The nanobody in this study covered a patch of a nucleotidyltransferase domain-containing protein from Oscillospiraceae where a helix near the N-terminus lies beside a strand near the C-terminus. The patch offered nonpolar side chains, exposed backbone and a rim of polar residues. All structures here were modeled, so every effect on binding is a prediction and none is a measurement.

Target sequence: MANMNQARLEELTGIISRTVTAEQVYLFGSYAYGTPNEDSDLDLYVVIPDGSIPPAEAVKRIRRALCPVQDMPMDVVACRASTFRQRQQGPSLERTIARKGVLLYGQPEPEQRMA

Starting nanobody: QVKLEESGGGLVQAGGSLRLSCAASERTVGRHPRAWFRQAPGAEREFVAVINLLFDETYYADSVKGRFTISRDNAKVTVYLQMNNLKREDTAVYFCAVRAQVFIGKTPEDFIYWGQGTQVTVSS

In silico complex, binder last:
Amino acid sequence: MANMNQARLEELTGIISRTVTAEQVYLFGSYAYGTPNEDSDLDLYVVIPDGSIPPAEAVKRIRRALCPVQDMPMDVVACRASTFRQRQQGPSLERTIARKGVLLYGQPEPEQRMA
Amino acid sequence: QVKLEESGGGLVQAGGSLRLSCAASERTVGRHPRAWFRQAPGAEREFVAVINLLFDETYYADSVKGRFTISRDNAKVTVYLQMNNLKREDTAVYFCAVRAQVFIGKTPEDFIYWGQGTQVTVSS
């Protein structure tokens, strides 16, 4: 984990959550379940409410908000909550994130809670 | 459904040592904070230690700093609590817990999955 730590990740997550209404924010990719190096992207997935702004607009706003503080490559993906759940039903990035991703903001999917 | 299993509790003399283990049923929580709490009879659960498994950053209650060490195995499935120089005040049921977020928490309300607990008793 070269230059990434809890305080830095918490700062970035806070910027995202103040910029758009998000139900969840996940970390995925090498920082979540791989072996990141100095060239690795910070991969962030933002789940937004179904009735909110379009995902492409959410990504644009988030990238603009992160730009002044960005010191490493970052990928930002956004998706509506219903689409996130639907894609989990088969092989997908969303299913991998739901199973192996690291929750940065919001509540876990219902199946991750105590039975 | 995540299950946590604590082990390593028992009876020990003051000044002695014990090592607690907390094994998780799922690797998917291996990057989420894993914490130890303890509860003496008639008391509320109190924070003991937490590790941020994503960054290997550790945090301790003031009452255990310098005596207790939290660590993990290479797979981040099992988290340990090494308890040295044990005192009578350390007598409690020790619980392992997982937070659903990556950022550490220090209160019981921050944590969603809990083990059944393991008893630690420190005698005179």

Residues are numbered sequentially along each chain, not by an antibody scheme. At the start, the binder's CDR1 reached target A32, R99 and V102, its CDR2 lay against the N-terminal region and L27, and its CDR3 spanned the helix (Q6 to T13) and the strand (V102 to L104). Each step altered the working design, meaning the best design up to that point, and was compared with it.

## Step 1: L54F

With L54F in CDR2, predicted binding was much stronger. The leucine had touched target M1 and L27, whereas the phenylalanine kept L27 and reached target V102. A broad aromatic ring probably covered this nonpolar patch more fully.

Other contacts shifted too. Binder Q101 met target L103 and hydrogen-bonded to the backbone of G106, while binder T28 left target R99 and binder R31 lost its side-on contact with target A32 and its bond to G34. The gain may therefore reflect more than the ring alone. L54F entered the working design.

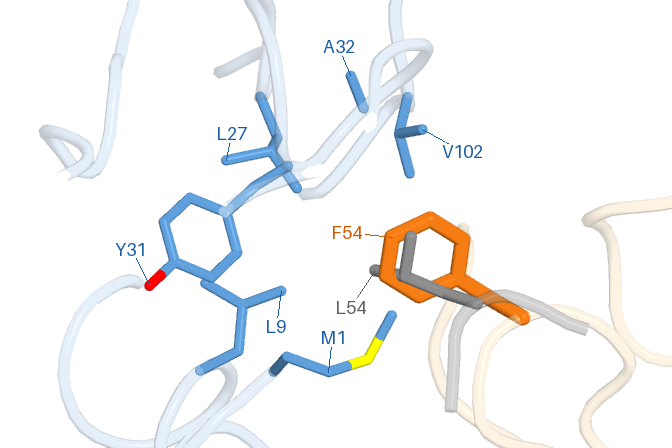
L54F near target L27, Y31, A32 and V102, with the old side chain in gray, the new one in orange and target residues in blue. Only one of the repeated predictions is pictured each time, with dashes for its possible hydrogen bonds; the text follows the consensus of the predictions, so the two can differ.

## Step 2: R31L

The CDR1 substitution R31L underperformed in silico. Arginine had donated hydrogen bonds to the backbone of target A32 and K100 while resting against target V102. Leucine is shorter and has no side-chain donor, and it only grazed A32 and V102. Losing those polar links was the likely cost, and a new backbone hydrogen bond from binder Q1 to target E111 did not make up for it. R31 was kept.

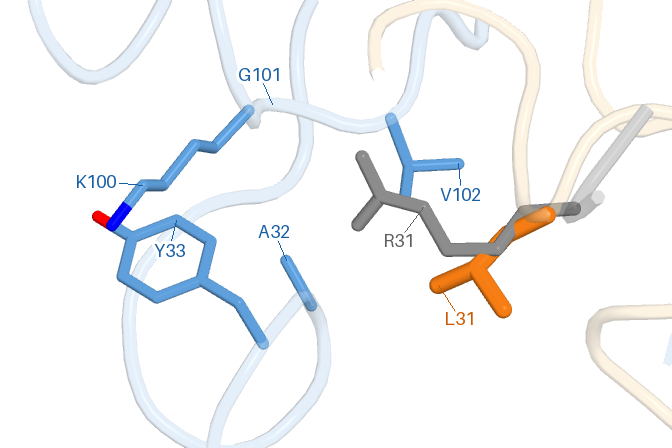
R31L beside target A32, K100 and V102.

## Step 3: F103R

F103R, in CDR3, was predicted to be severely damaging. The phenylalanine had nestled among target Q6, L9, E10, T13 and L104, bridging helix and strand. With arginine, the complex could not be modeled with confidence, so its new contacts were unknown. Target E10 might seem to invite a positive charge, but a flexible, charged side chain probably could not replace a flat ring against the leucines. The substitution was dropped.

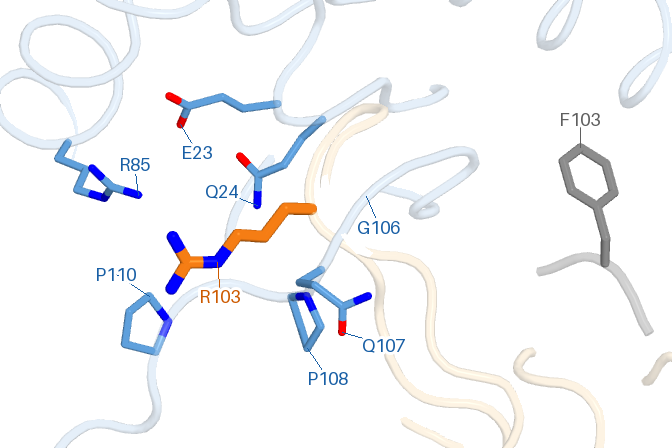
F103R, with the variant laid onto the earlier design's pose and target residues including Q24, R85, Q107 and P108 drawn.

## Step 4: F55I

The variant carrying F55I in CDR2 was predicted to bind far more weakly. Binder F55 had lain across target M4, N5, Q6 and L9, at the start of the helix, and the isoleucine variant had no reliable placement on the target. Since both residues are hydrophobic, the result suggested that the reach and flat shape of the ring mattered as well. F55 stayed.

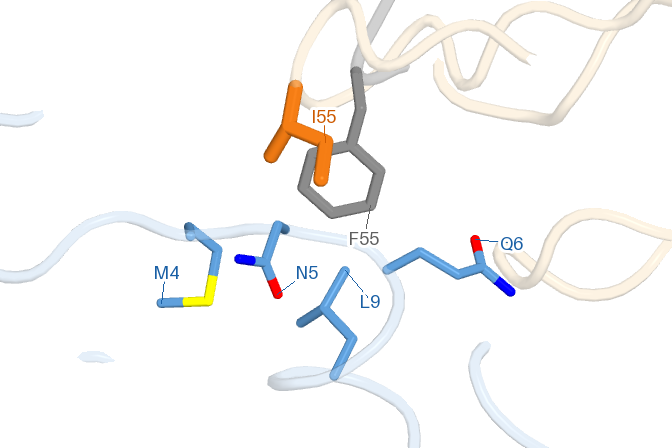
F55I next to target M4, N5, Q6 and L9.

## Step 5: N52D

After N52D, also in CDR2, the design was greatly inferior by the score. The asparagine had formed a hydrogen bond with target Q6, and the aspartate variant gave no trustworthy binding arrangement. The two side chains are almost the same size, but aspartate lacks the amide donor and carries a negative charge that is costly to shield from water. Either difference could have upset the pairing with Q6. The working design retained N52.

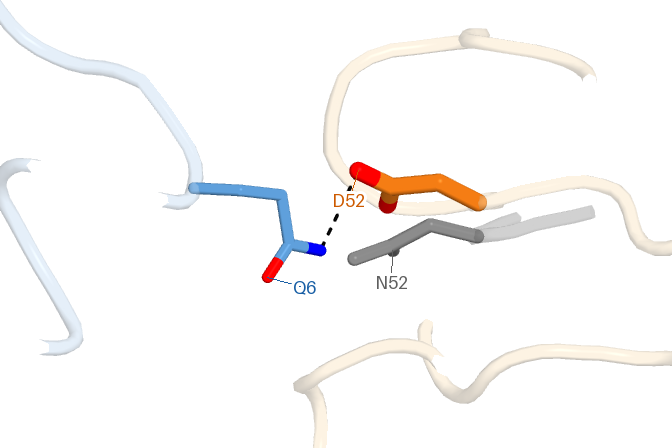
N52D facing target Q6.

## Step 6: P33I and E109A

Made together, P33I in CDR1 and E109A in CDR3 outperformed the working design in silico. Neither position held a steady contact with the target before or after. The nanobody instead shifted on the surface, so that binder H32 came against target V102 and binder R31 gave up its hydrogen bond to the backbone of target A32.

Replacing a proline frees the backbone, and removing a glutamate alters the local charge, so either could have changed how the loops sat. The contacts did not settle the cause, and neither substitution was tested alone. Both were carried forward.

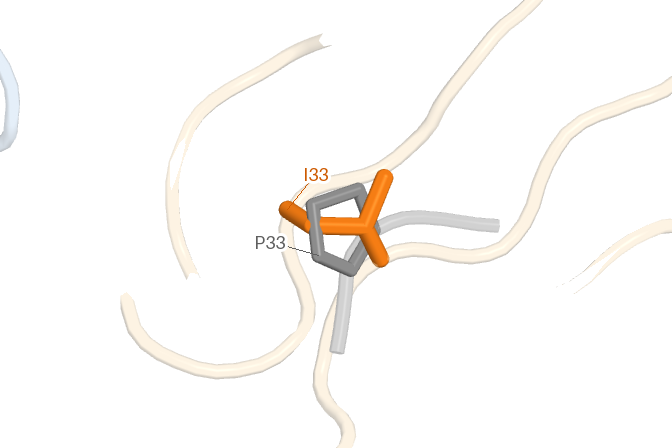
P33I, with no target residue close enough to be drawn.

## Step 7: F55Y

Predicted binding became much weaker with F55Y. In the working design, the phenylalanine touched target N5, Q6 and L9. Tyrosine kept all of these and added M4, so the contacts did not explain the loss. One possibility is that its hydroxyl, which formed no evident hydrogen bond to the target, was poorly accommodated. An aromatic ring alone was apparently not enough, and F55Y was discarded.

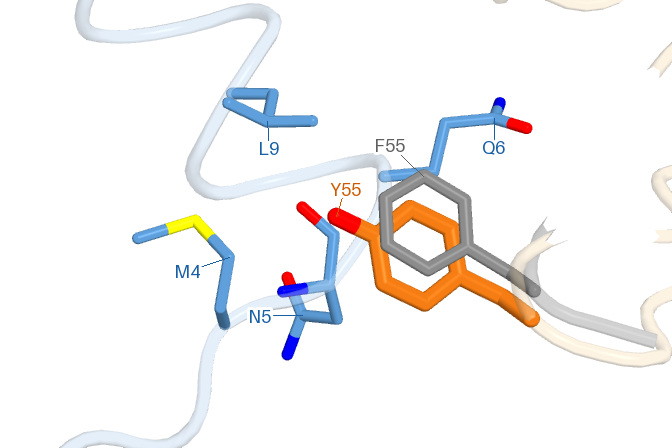
F55Y alongside target M4, N5, Q6 and L9.

## Step 8: F54V

F54V underperformed by a wide margin in silico. The ring of binder F54 had by now settled against target L27, A32 and V102, whereas the valine variant could not be placed with any certainty. Valine is nonpolar but probably too short to span that patch. Read together with step 1, this suggested that bulk helped at position 54, as phenylalanine beat both smaller residues. F54 remained.

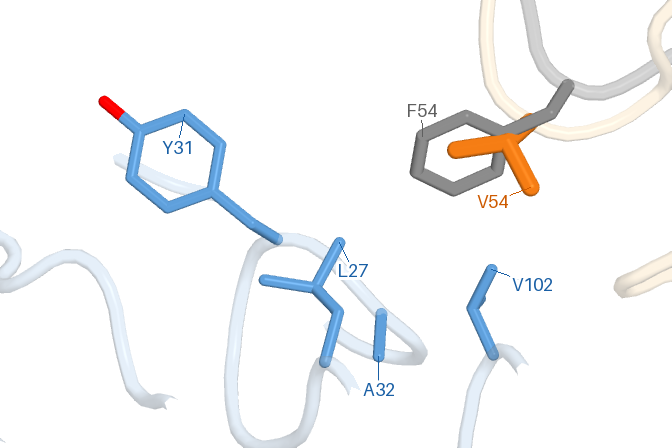
F54V near target L27, Y31, A32 and V102.

## Step 9: V29Q and F55Q

The pair V29Q and F55Q was predicted to be highly damaging. Binder V29 had rested against target K100, and binder F55 against target N5, Q6 and L9. With glutamine at both positions, no dependable model of the complex emerged. The earlier results at position 55 made the missing ring a plausible cause, but a contribution from V29Q could not be excluded. Neither substitution was kept.

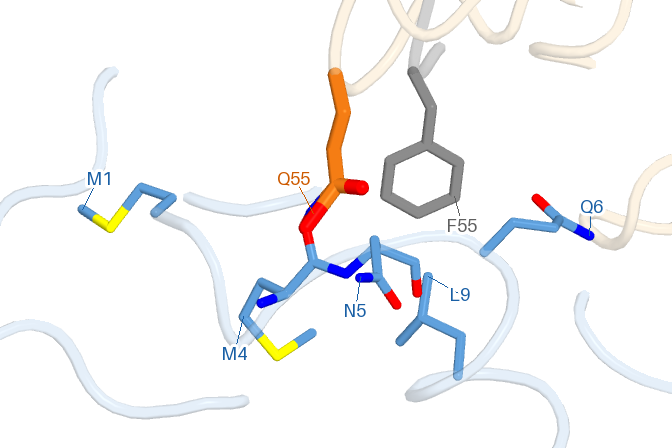
F55Q beside target M4, N5, Q6 and L9.

## Step 10: G30N

G30N in CDR1 left predicted binding about the same. Glycine had only brushed target K100 and G101. Asparagine made hydrogen bonds to the backbone of target R99 and G101 and leaned on R99 and K100. Such bonds may bring little net gain at an exposed edge, where they replace bonds to water and restrict a mobile side chain. The working design kept G30.

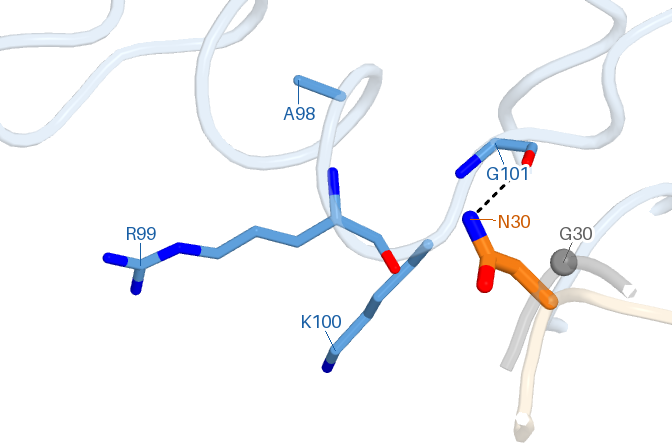
G30N next to target R99, K100 and G101.

## Step 11: Q101L

In CDR3, Q101L was predicted to be tolerated, with no clear gain. Glutamine had touched target L103 and hydrogen-bonded to the backbone of G106. Leucine gave up that bond and spread along target L103, L104 and Y105, while binder R31 gained a salt bridge to target E111. The new interactions may simply have balanced the lost one. Q101L was not adopted.

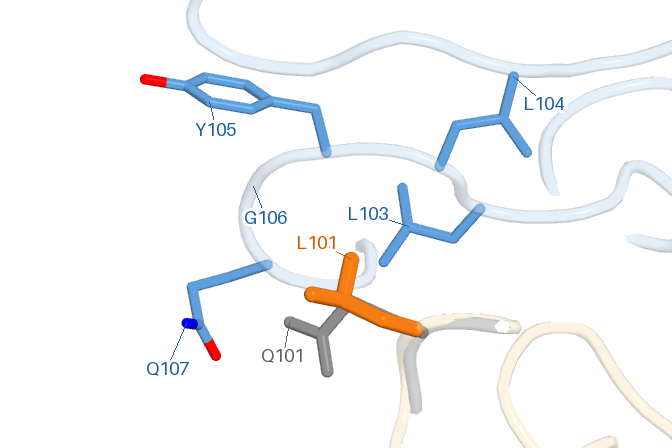
Q101L along target L103, L104, Y105 and G106.

## Step 12: V102F

With V102F in CDR3, the nanobody was predicted to bind much more weakly. Binder V102 had sat against the target's own V102 and made a backbone-to-backbone hydrogen bond with target L103. Phenylalanine preserved both and also reached target L9 and L104.

However, binder F54 lost its hold on target L27 and V102 and met Y31 instead. The larger side chain seemed to crowd F54 off its patch, a reminder that one residue can gain contacts at another's expense. The valine stayed.

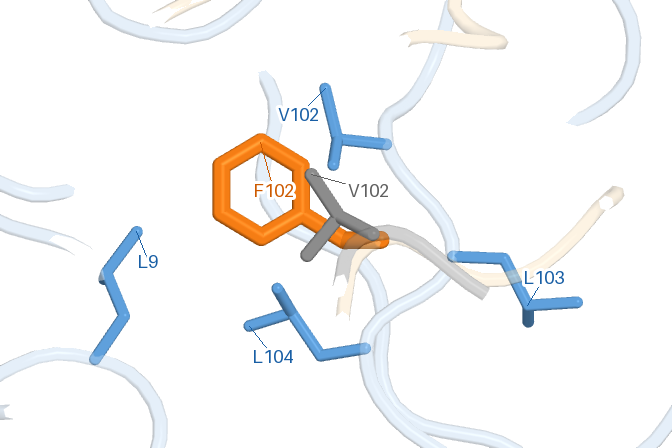
V102F among target L9, V102, L103 and L104.

## Step 13: Q101I

Q101I was superior by the score. Like leucine in step 11, isoleucine traded the glutamine's hydrogen bond to target G106 for contact along target L103, L104 and Y105. Binder I112 also came against target P108.

Because leucine touched the same residues without a gain, hydrophobicity alone did not account for the result. Isoleucine branches close to the backbone and favors an extended conformation, which may have steadied the adjacent backbone pairing between binder V102 and target L103. Q101I joined the working design.

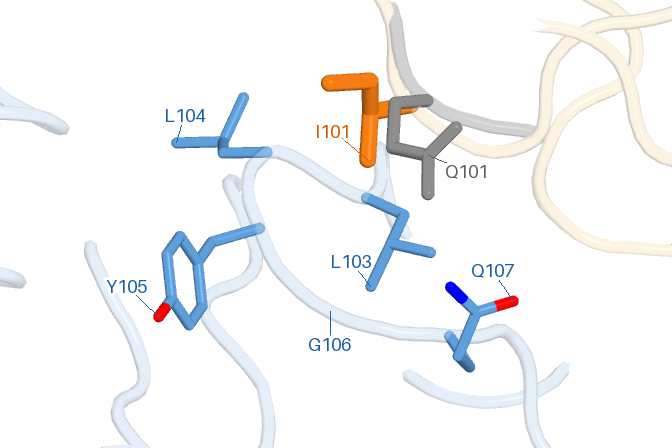
Q101I along target L103, L104, Y105 and G106.

## Step 14: F103Y

For F103Y, predicted binding was far weaker. Tyrosine kept the phenylalanine's contacts with target Q6, L9, E10 and L104. It replaced the close packing against T13 with a hydrogen bond and formed another to the backbone of L9.

These contacts looked favorable and did not readily explain the outcome. The site may have been too snug for a hydroxyl, or the cost of taking that group out of water may have exceeded what its bonds returned. F103 was retained.

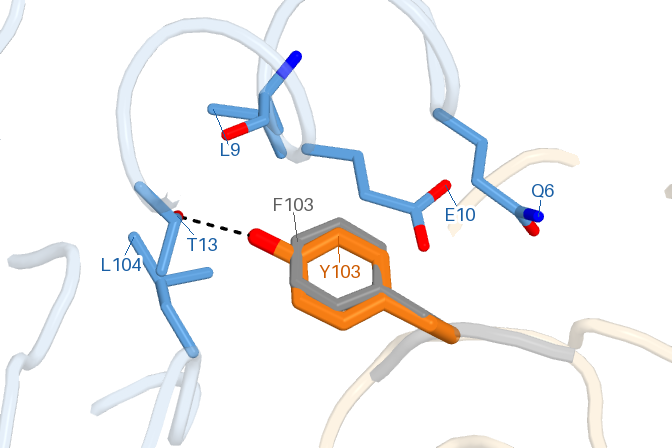
F103Y among target Q6, L9, E10, T13 and L104.

## Step 15: F55N

The F55N variant was markedly inferior by the score. Phenylalanine had covered target N5, Q6 and L9, while asparagine left the position of the nanobody uncertain. Although N5 and Q6 carry amides, a small amide on the binder was no replacement for the ring. Every variant tried here was consistent with a need for a broad, flat and wholly nonpolar side chain. F55 again stayed.

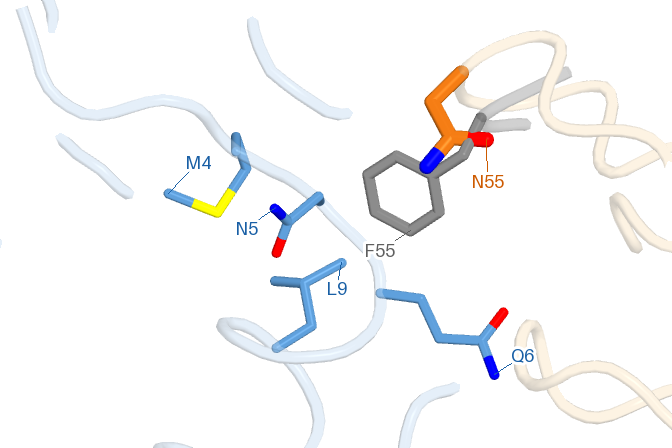
F55N near target M4, N5, Q6 and L9.

## Step 16: R27Y and A100E

Combining R27Y in CDR1 with A100E in CDR3 made predicted binding weaker. Binder R27 had formed a salt bridge with target E111, and tyrosine found no lasting contact. Glutamate at position 100 still touched target P108, as alanine had, but binder I112 lost its contact with that proline.

Both substitutions made the binder more negative near a loop bearing an acidic residue, which may have been unfavorable. Their separate effects could not be told apart, and both were dropped.

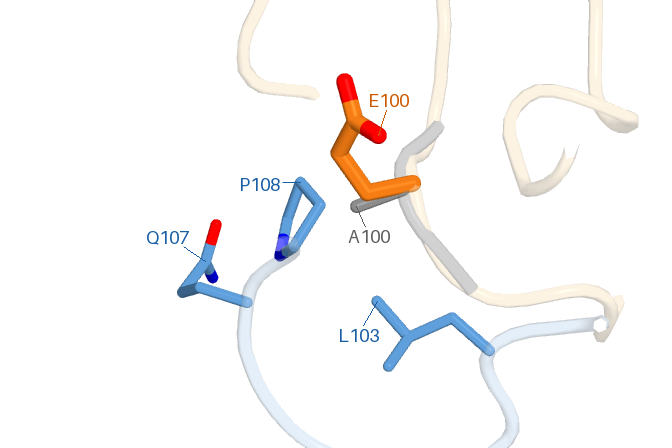
A100E beside target L103, Q107 and P108.

## Step 17: V29I

V29I made no appreciable difference to predicted binding. The valine had been lying against target R99, whereas isoleucine met target Y26, G101 and L103. Position 29 had already changed partners between designs, so it may have sat in a mobile part of CDR1 where one nonpolar contact served about as well as another. V29 was kept.

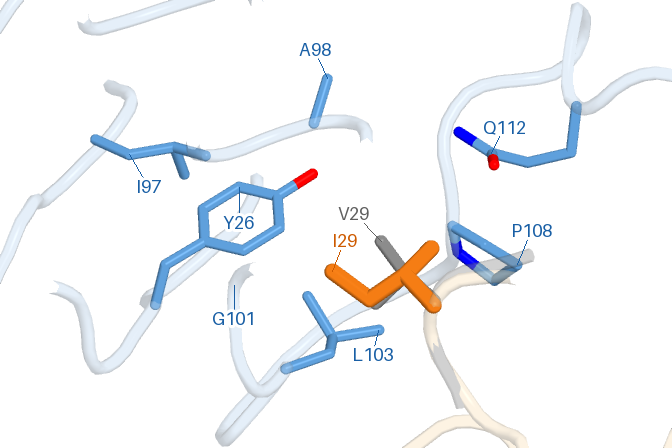
V29I near target Y26, G101 and L103.

## Step 18: Y113E

At the end of CDR3, Y113E performed on a par with the working design in silico. Tyrosine had made only glancing contact with target P108, and glutamate made no steady contact, while binder R31 moved against P108. The position seemed peripheral enough to accept a very different side chain. Y113E was not carried forward.

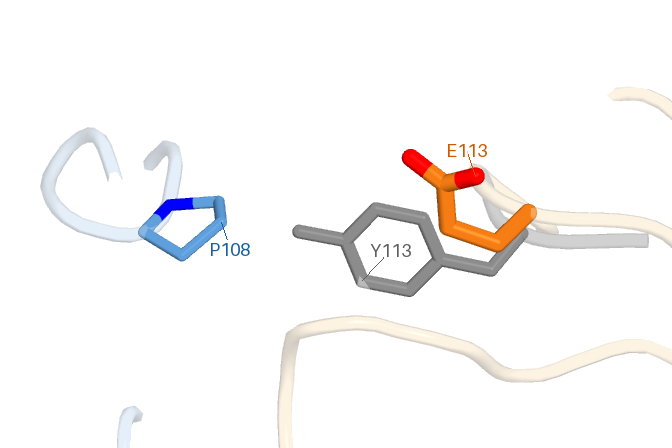
Y113E near target P108.

## The resulting design

The best design overall was the one from step 13, carrying P33I, L54F, Q101I and E109A. It was predicted to bind much more tightly than the starting nanobody, and its interface was modeled with confidence.

Final nanobody: QVKLEESGGGLVQAGGSLRLSCAASERTVGRHIRAWFRQAPGAEREFVAVINLFFDETYYADSVKGRFTISRDNAKVTVYLQMNNLKREDTAVYFCAVRAIVFIGKTPADFIYWGQGTQVTVSS

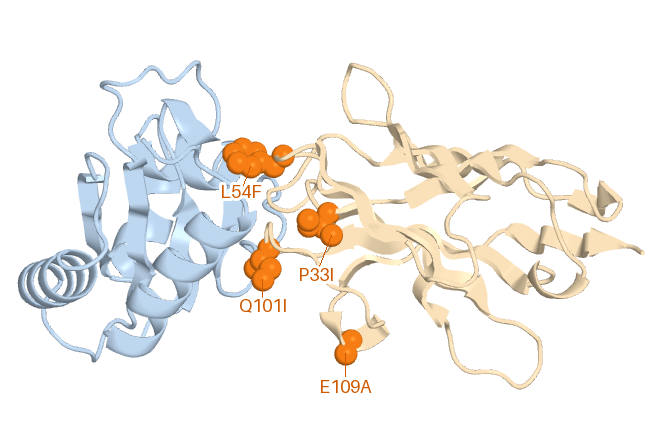
The whole final complex, with the target in pale blue, the binder in pale orange and the side chains that differ from the start as orange spheres.

## What this target wants from a binder

The predictions favored an interface built on phenylalanines: binder F54 over target L27, A32 and V102, binder F55 against target N5, Q6 and L9, and binder F103 between the helix and target L104. Binder N52 supplied a neutral amide for target Q6. Along the target's strand, the models preferred isoleucine at binder position 101 and a compact valine at 102, whose backbone paired with target L103.

At the rim, the predictions supported keeping binder R31 and, less certainly, R27 and A100. They also favored I33 with A109, though only as a tested pair. Positions 29, 30 and 113 accepted V29I, G30N and Y113E without predicted benefit.

The models argued against smaller residues at 54 or 55, a hydroxyl on the rings at 55 or 103, aspartate at 52, arginine at 103 and a bulky ring at 102. Extra contacts and hydrogen bonds were no guarantee of stronger predicted binding, which appeared to depend more on nonpolar side chains that fitted their sites without displacing their neighbors.